Designing an antibody Fv against a Comamonadaceae DUF3606 domain-containing protein

Target sequence: MIHPQDSERSSRKERIDLSHDYAVCAWARHFNVSEKKVKEAVAAVGDDADRVREHLQKASPRSERPSSH

Starting Fv: VH: QVQLVQSGAEVKKPGASVKVSCKAFGYTSTVYFVHWVRQAPGQGLEWVGWIFIDLGLIRYAQKFQGRVTMTRDTSISTAYMELSRLRSDDTAVYYCAREHPFSPDNPIVYWGQGTMVTVSS VL: DIQMTQSPSSVSASVGDRVTIACQASQSISSNLNWYQQRPGKAPQLLIYKASSLQSGVPSRFSGSGSGTDFTLTINSLQPEDFATYYCQQDKSSSFTFGGGTKLEIK

The target site spans a loop (Lys13 to His20) and a helix (Asp21 to His30). Numbering is sequential along each chain. All structures and binding effects here come from a predictive model, not from experiments.

1. Heavy-chain Leu57 (CDR-H2) rests on target Arg29, and Ser103 (CDR-H3) grazes target Arg15. What do L57I and S103G do?

Prediction: The pair scores below the starting design, which remains the current lead. No reliable pose emerges, so contacts cannot explain why.

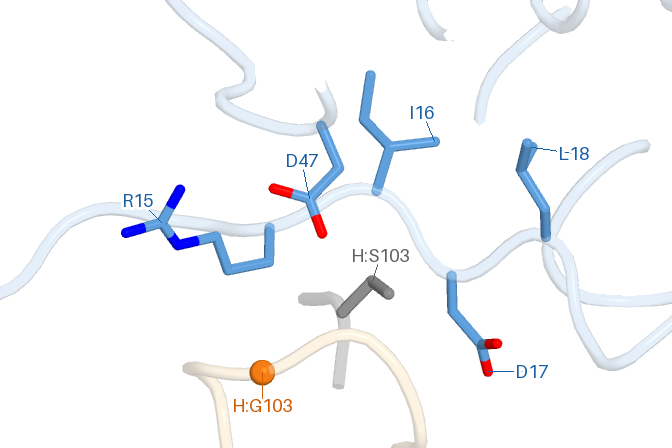
Heavy-chain S103G near target Arg15 and Asp17, with the old side chain gray, the new orange and the target blue. In every panel, a dashed line is a polar contact in that particular model; the text follows the consensus of the predictions, so the two can differ.

2. Heavy-chain Leu55 (CDR-H2) lies against target Arg29, and light-chain Ser94 (CDR-L3) against target Tyr22. How do L55V and S94L fare?

Prediction: They are superior by the score and are kept. The pose shifts: Val55 only brushes Arg29, Leu94 covers target Asp21 and Tyr22, and light-chain Asn32 engages target Ser19 and His20. Leucine's larger nonpolar surface may help, though neither change is isolated.

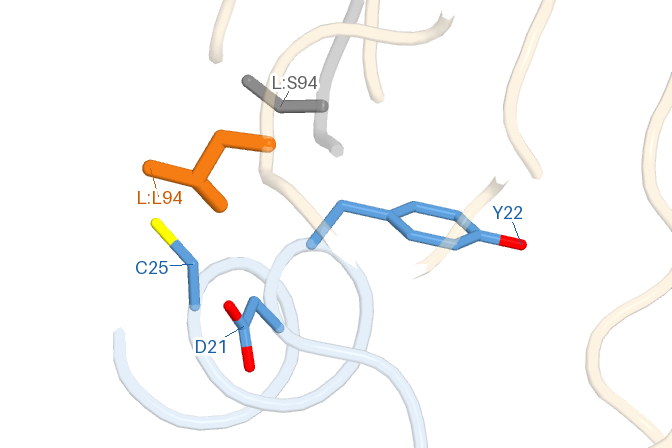
Light-chain S94L with target Asp21, Tyr22 and Cys25.

3. In CDR-L3, light-chain Asp91 hydrogen-bonds and packs with target His20, while Ser93 skims target Asp21 and Tyr22. What follows from D91S and S93R?

Prediction: They score below the current lead. Arg93 forms a salt bridge with Asp21, and Ser91 keeps the hydrogen bond but loses the packing, which may outweigh that gain.

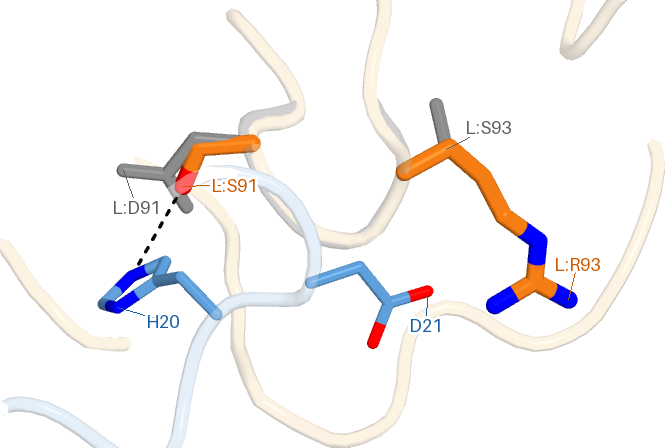
Light-chain D91S and S93R with target His20 and Asp21.

4. Heavy-chain Glu99 (CDR-H3) now scarcely meets target Tyr22. What does E99N do?

Prediction: It scores above the current lead and is carried forward. Asn99 hydrogen-bonds and packs with Tyr22, suggesting that a shorter, neutral amide suits this ring.

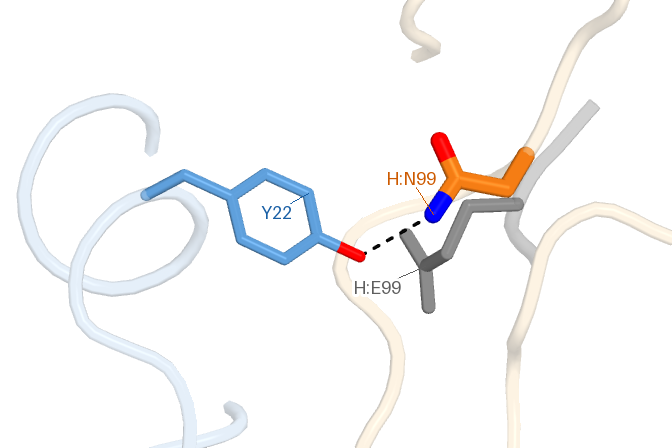
Heavy-chain E99N with target Tyr22.

5. Heavy-chain Asp105 (CDR-H3) has no consistent partner, and light-chain Leu94 covers target Asp21 and Tyr22. How do D105Y and L94S compare?

Prediction: They are inferior by the score. In a shifted pose, Tyr105 meets target Ser19 and His20, while Ser94 retains only Tyr22. Lost leucine packing or the new ring could be responsible.

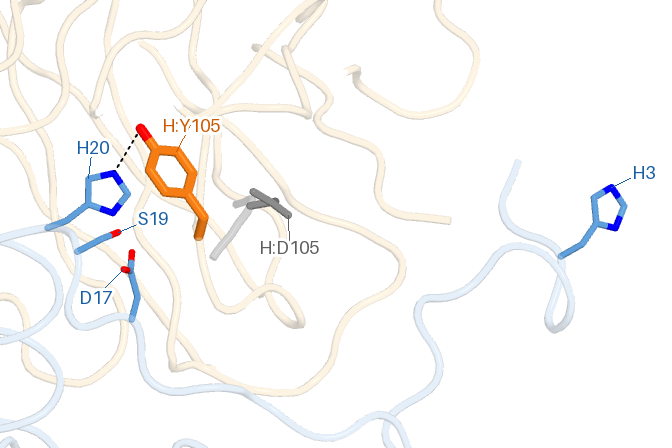
Heavy-chain D105Y with target Asp17, Ser19 and His20.

6. Heavy-chain Thr28 (CDR-H1) lacks a stable contact, while Asp54 (CDR-H2) hydrogen-bonds and packs with target His30. What about T28Q and D54T?

Prediction: This round scores far below the current lead. The pose moves, Gln28 finds no partner, and Thr54 hardly reaches His30. Losing that hydrogen bond plausibly contributes.

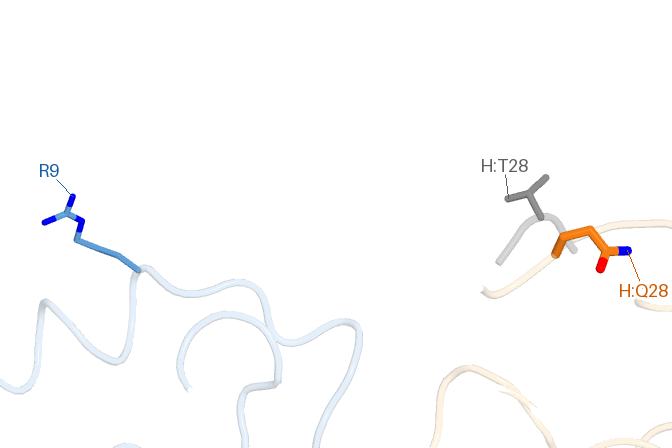
Heavy-chain T28Q with target Arg9.

7. Heavy-chain Val31 (CDR-H1) touches target Trp27. In CDR-H3, Pro101 contacts target Ala23 and Trp27, while Ser103 touches target Asp17 and bonds backbone to backbone with target Arg15. What do V31L, P101L and S103V bring?

Prediction: The trio is predicted to be beneficial and is kept. Leu31 reaches target His30, and Leu101 spans target Ala23, Ala26 and Trp27. Val103 makes only glancing contacts, but heavy-chain Phe102 takes over the Arg15 bond. Fuller nonpolar coverage of the helix may explain the joint gain.

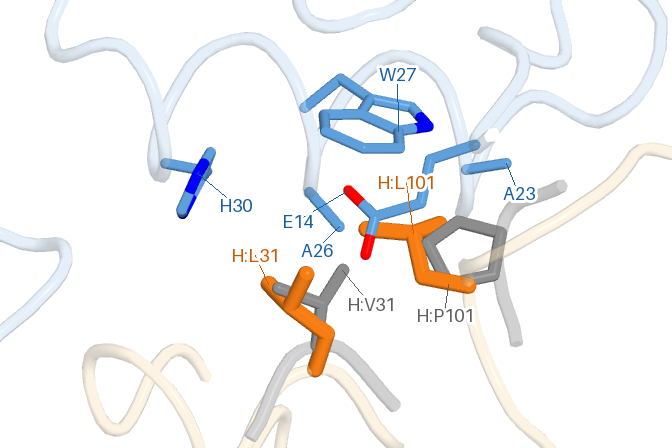
Heavy-chain P101L and V31L with target Ala23, Ala26, Trp27 and His30.

8. Heavy-chain Phe102 (CDR-H3) leans on target Glu14 alongside that backbone bond, and light-chain Ser93 skims target Asp21 and Tyr22. How do F102E and S93K fare?

Prediction: They are predicted to be neutral and are not adopted. The pose shifts, and Lys93 stays peripheral. Glu102 keeps the bond and packs against target Glu14 and Trp27, perhaps offsetting repulsion from Glu14.

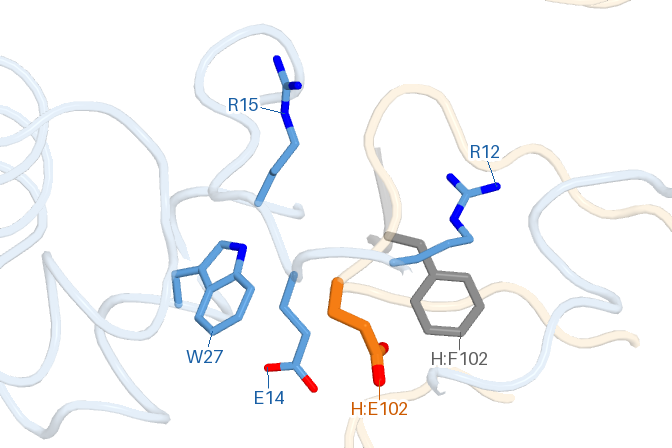
Heavy-chain F102E with target Glu14, Arg15 and Trp27.

9. Heavy-chain Asp54 and Asn99 hydrogen-bond to target His30 and Tyr22, respectively. What happens with D54N and N99D?

Prediction: The swap is inferior by the score. Both bonds survive, but light-chain Lys92 loses a salt bridge to target Asp21. Charge placement may matter beyond hydrogen bonding alone.

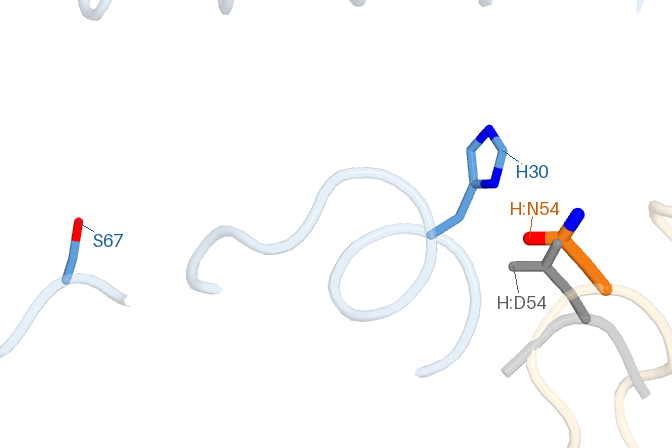
Heavy-chain D54N with target His30.

10. Heavy-chain Asp105 now hydrogen-bonds through its backbone to target Asp17, with their negative charges close together. What does D105H do?

Prediction: It is predicted to be strongly deleterious. Although the like-charge pairing is removed, no dependable pose results, leaving the cause unclear. Aspartate might support the shape of CDR-H3.

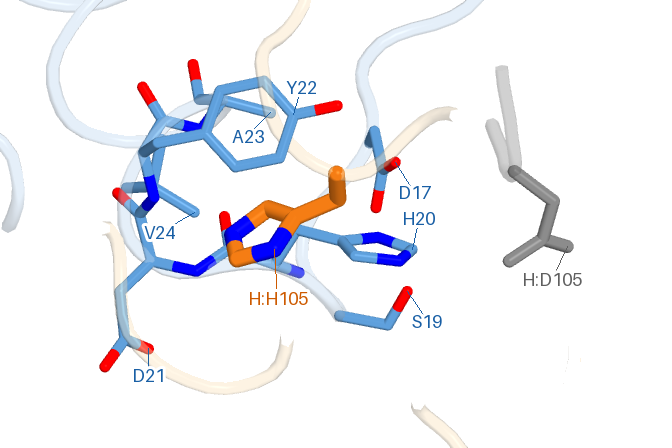
Heavy-chain D105H, overlaid on the earlier pose, with target Asp17, Ser19 and His20.

11. Heavy-chain Asn99 hydrogen-bonds to target Tyr22. How does N99S compare?

Prediction: It scores below the current lead. Ser99 only grazes Tyr22, probably being too short to hold the bond.

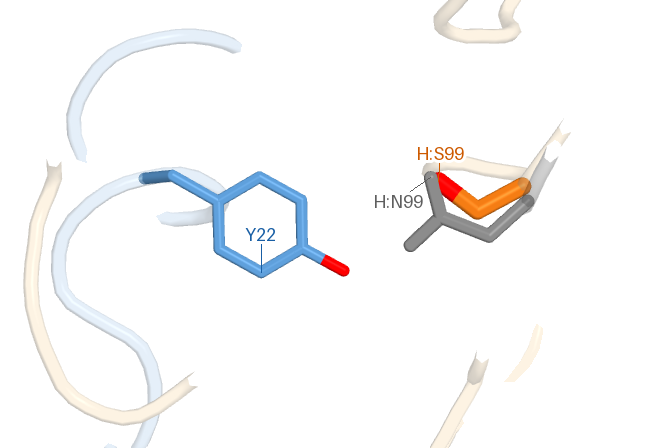
Heavy-chain N99S with target Tyr22.

12. Heavy-chain Asp54 bonds to target His30, while light-chain Asn32 (CDR-L1) touches target His20 and bonds to the backbone of target Ser19. What follows from D54Y and N32Y?

Prediction: They are far inferior by the score. Tyr54 meets His30 without a hydrogen bond, while Tyr32 bonds to Ser19 and lies against it and His20. Bulky rings may fit these polar spots poorly.

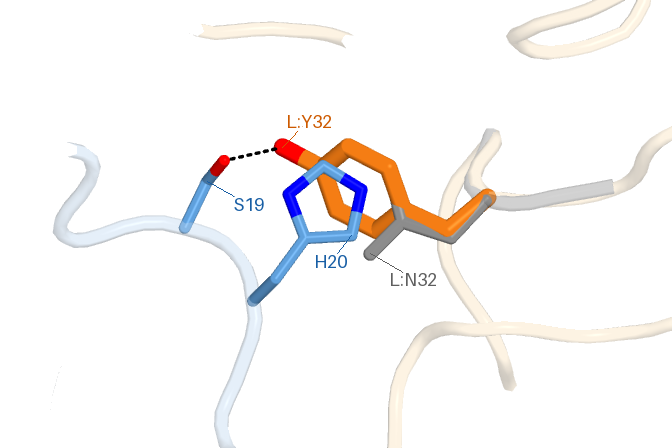
Light-chain N32Y with target Ser19 and His20, the old binder overlaid on the new pose.

13. In CDR-H1, heavy-chain Leu31 contacts target His30, and Phe33 contacts target Tyr22 and Ala26. Light-chain Asp91 rests on target His20. What about heavy-chain L31D and F33R with light-chain D91M?

Prediction: They score far below the current lead, and the pose is too uncertain to read. Placing charges against the helix's nonpolar face may be costly, though D91M could contribute.

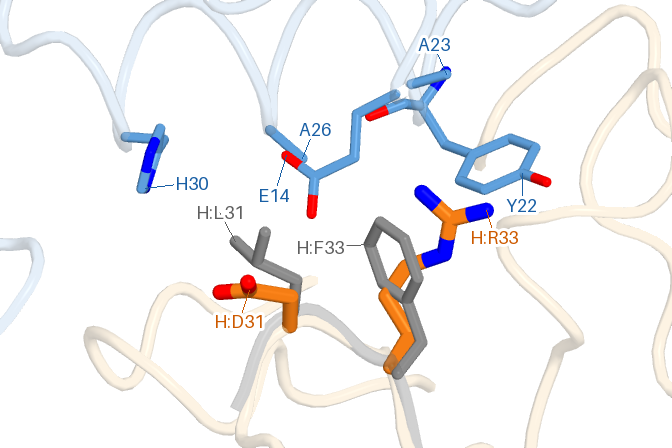
Heavy-chain L31D and F33R, overlaid on the earlier pose, with target Tyr22, Ala26 and His30.

14. Heavy-chain Asp54 bonds to target His30, Phe102 engages target Glu14 and Arg15, and Val103 brushes the target loop. What do D54Y, F102N and V103N do?

Prediction: They are predicted to be deleterious. Tyr54 and Asn102 touch His30 and Glu14, respectively, while Asn103 has no regular partner. Hydrogen bonds to target His30, Arg15 and Asp17 disappear, a likely cost.

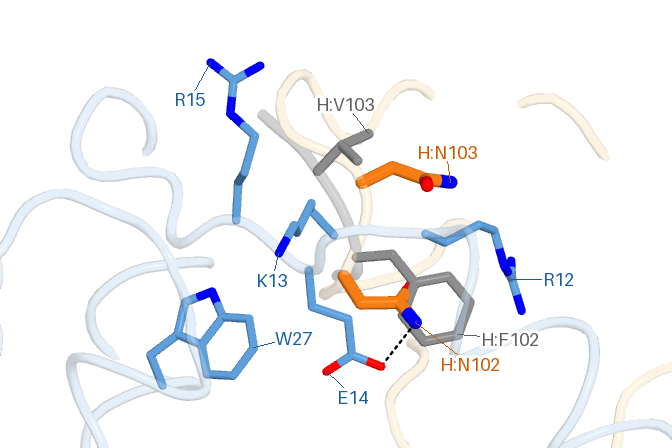
Heavy-chain F102N and V103N with target Lys13, Glu14 and Arg15.

15. Heavy-chain Tyr27 (CDR-H1) has no lasting contact, and Phe52 (CDR-H2) sits on target Ala26. How do Y27N and F52M fare?

Prediction: They score below the current lead. Asn27 grazes target Glu8 and Met52 still covers Ala26, so the contacts offer no clear explanation.

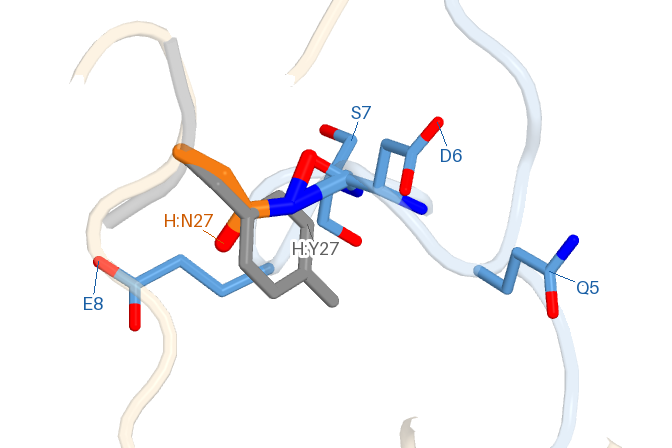
Heavy-chain Y27N with target Ser7 and Glu8, the old binder overlaid on the new pose.

The best design comes from round 7 and scores far above the start. It carries heavy-chain V31L, L55V, E99N, P101L and S103V, plus light-chain S94L.

Final Fv: VH: QVQLVQSGAEVKKPGASVKVSCKAFGYTSTLYFVHWVRQAPGQGLEWVGWIFIDVGLIRYAQKFQGRVTMTRDTSISTAYMELSRLRSDDTAVYYCARNHLFVPDNPIVYWGQGTMVTVSS VL: DIQMTQSPSSVSASVGDRVTIACQASQSISSNLNWYQQRPGKAPQLLIYKASSLQSGVPSRFSGSGSGTDFTLTINSLQPEDFATYYCQQDKSLSFTFGGGTKLEIK

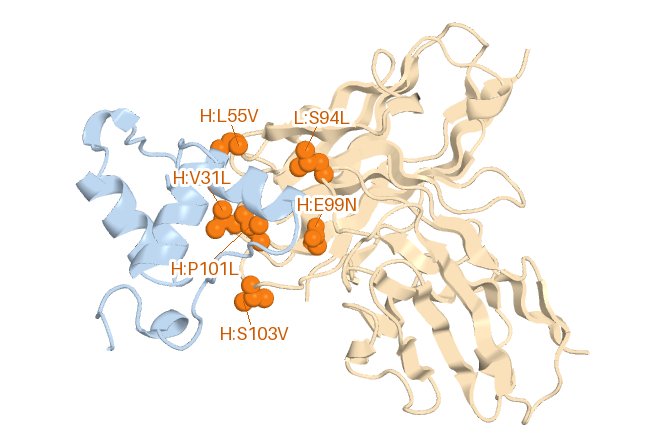
The final complex, with the target pale blue, the binder pale orange and side chains that differ from the start as orange spheres.

The predictions favor nonpolar coverage of the target helix: leucines at heavy-chain 31, 57 and 101 and light-chain 94, with aromatic rings at heavy-chain 33, 50 and 52 and light-chain 96. They also favor compact polar partners: heavy-chain Asn99 for target Tyr22, heavy-chain Asp54 for target His30, and light-chain Asn32 and Asp91 for target His20. Light-chain Lys92 pairs with target Asp21, while heavy-chain Phe102, Pro104 and Asp105 hold the target loop through packing and backbone bonds.

Only the preferences for heavy-chain Asn99 and Asp105 rest on single changes, which argue against glutamate or serine at 99 and histidine at 105. More tentatively, the predictions disfavor replacing heavy-chain Asp54 or light-chain Asp91, putting charges at heavy-chain 31 and 33, or placing a large ring at light-chain 32.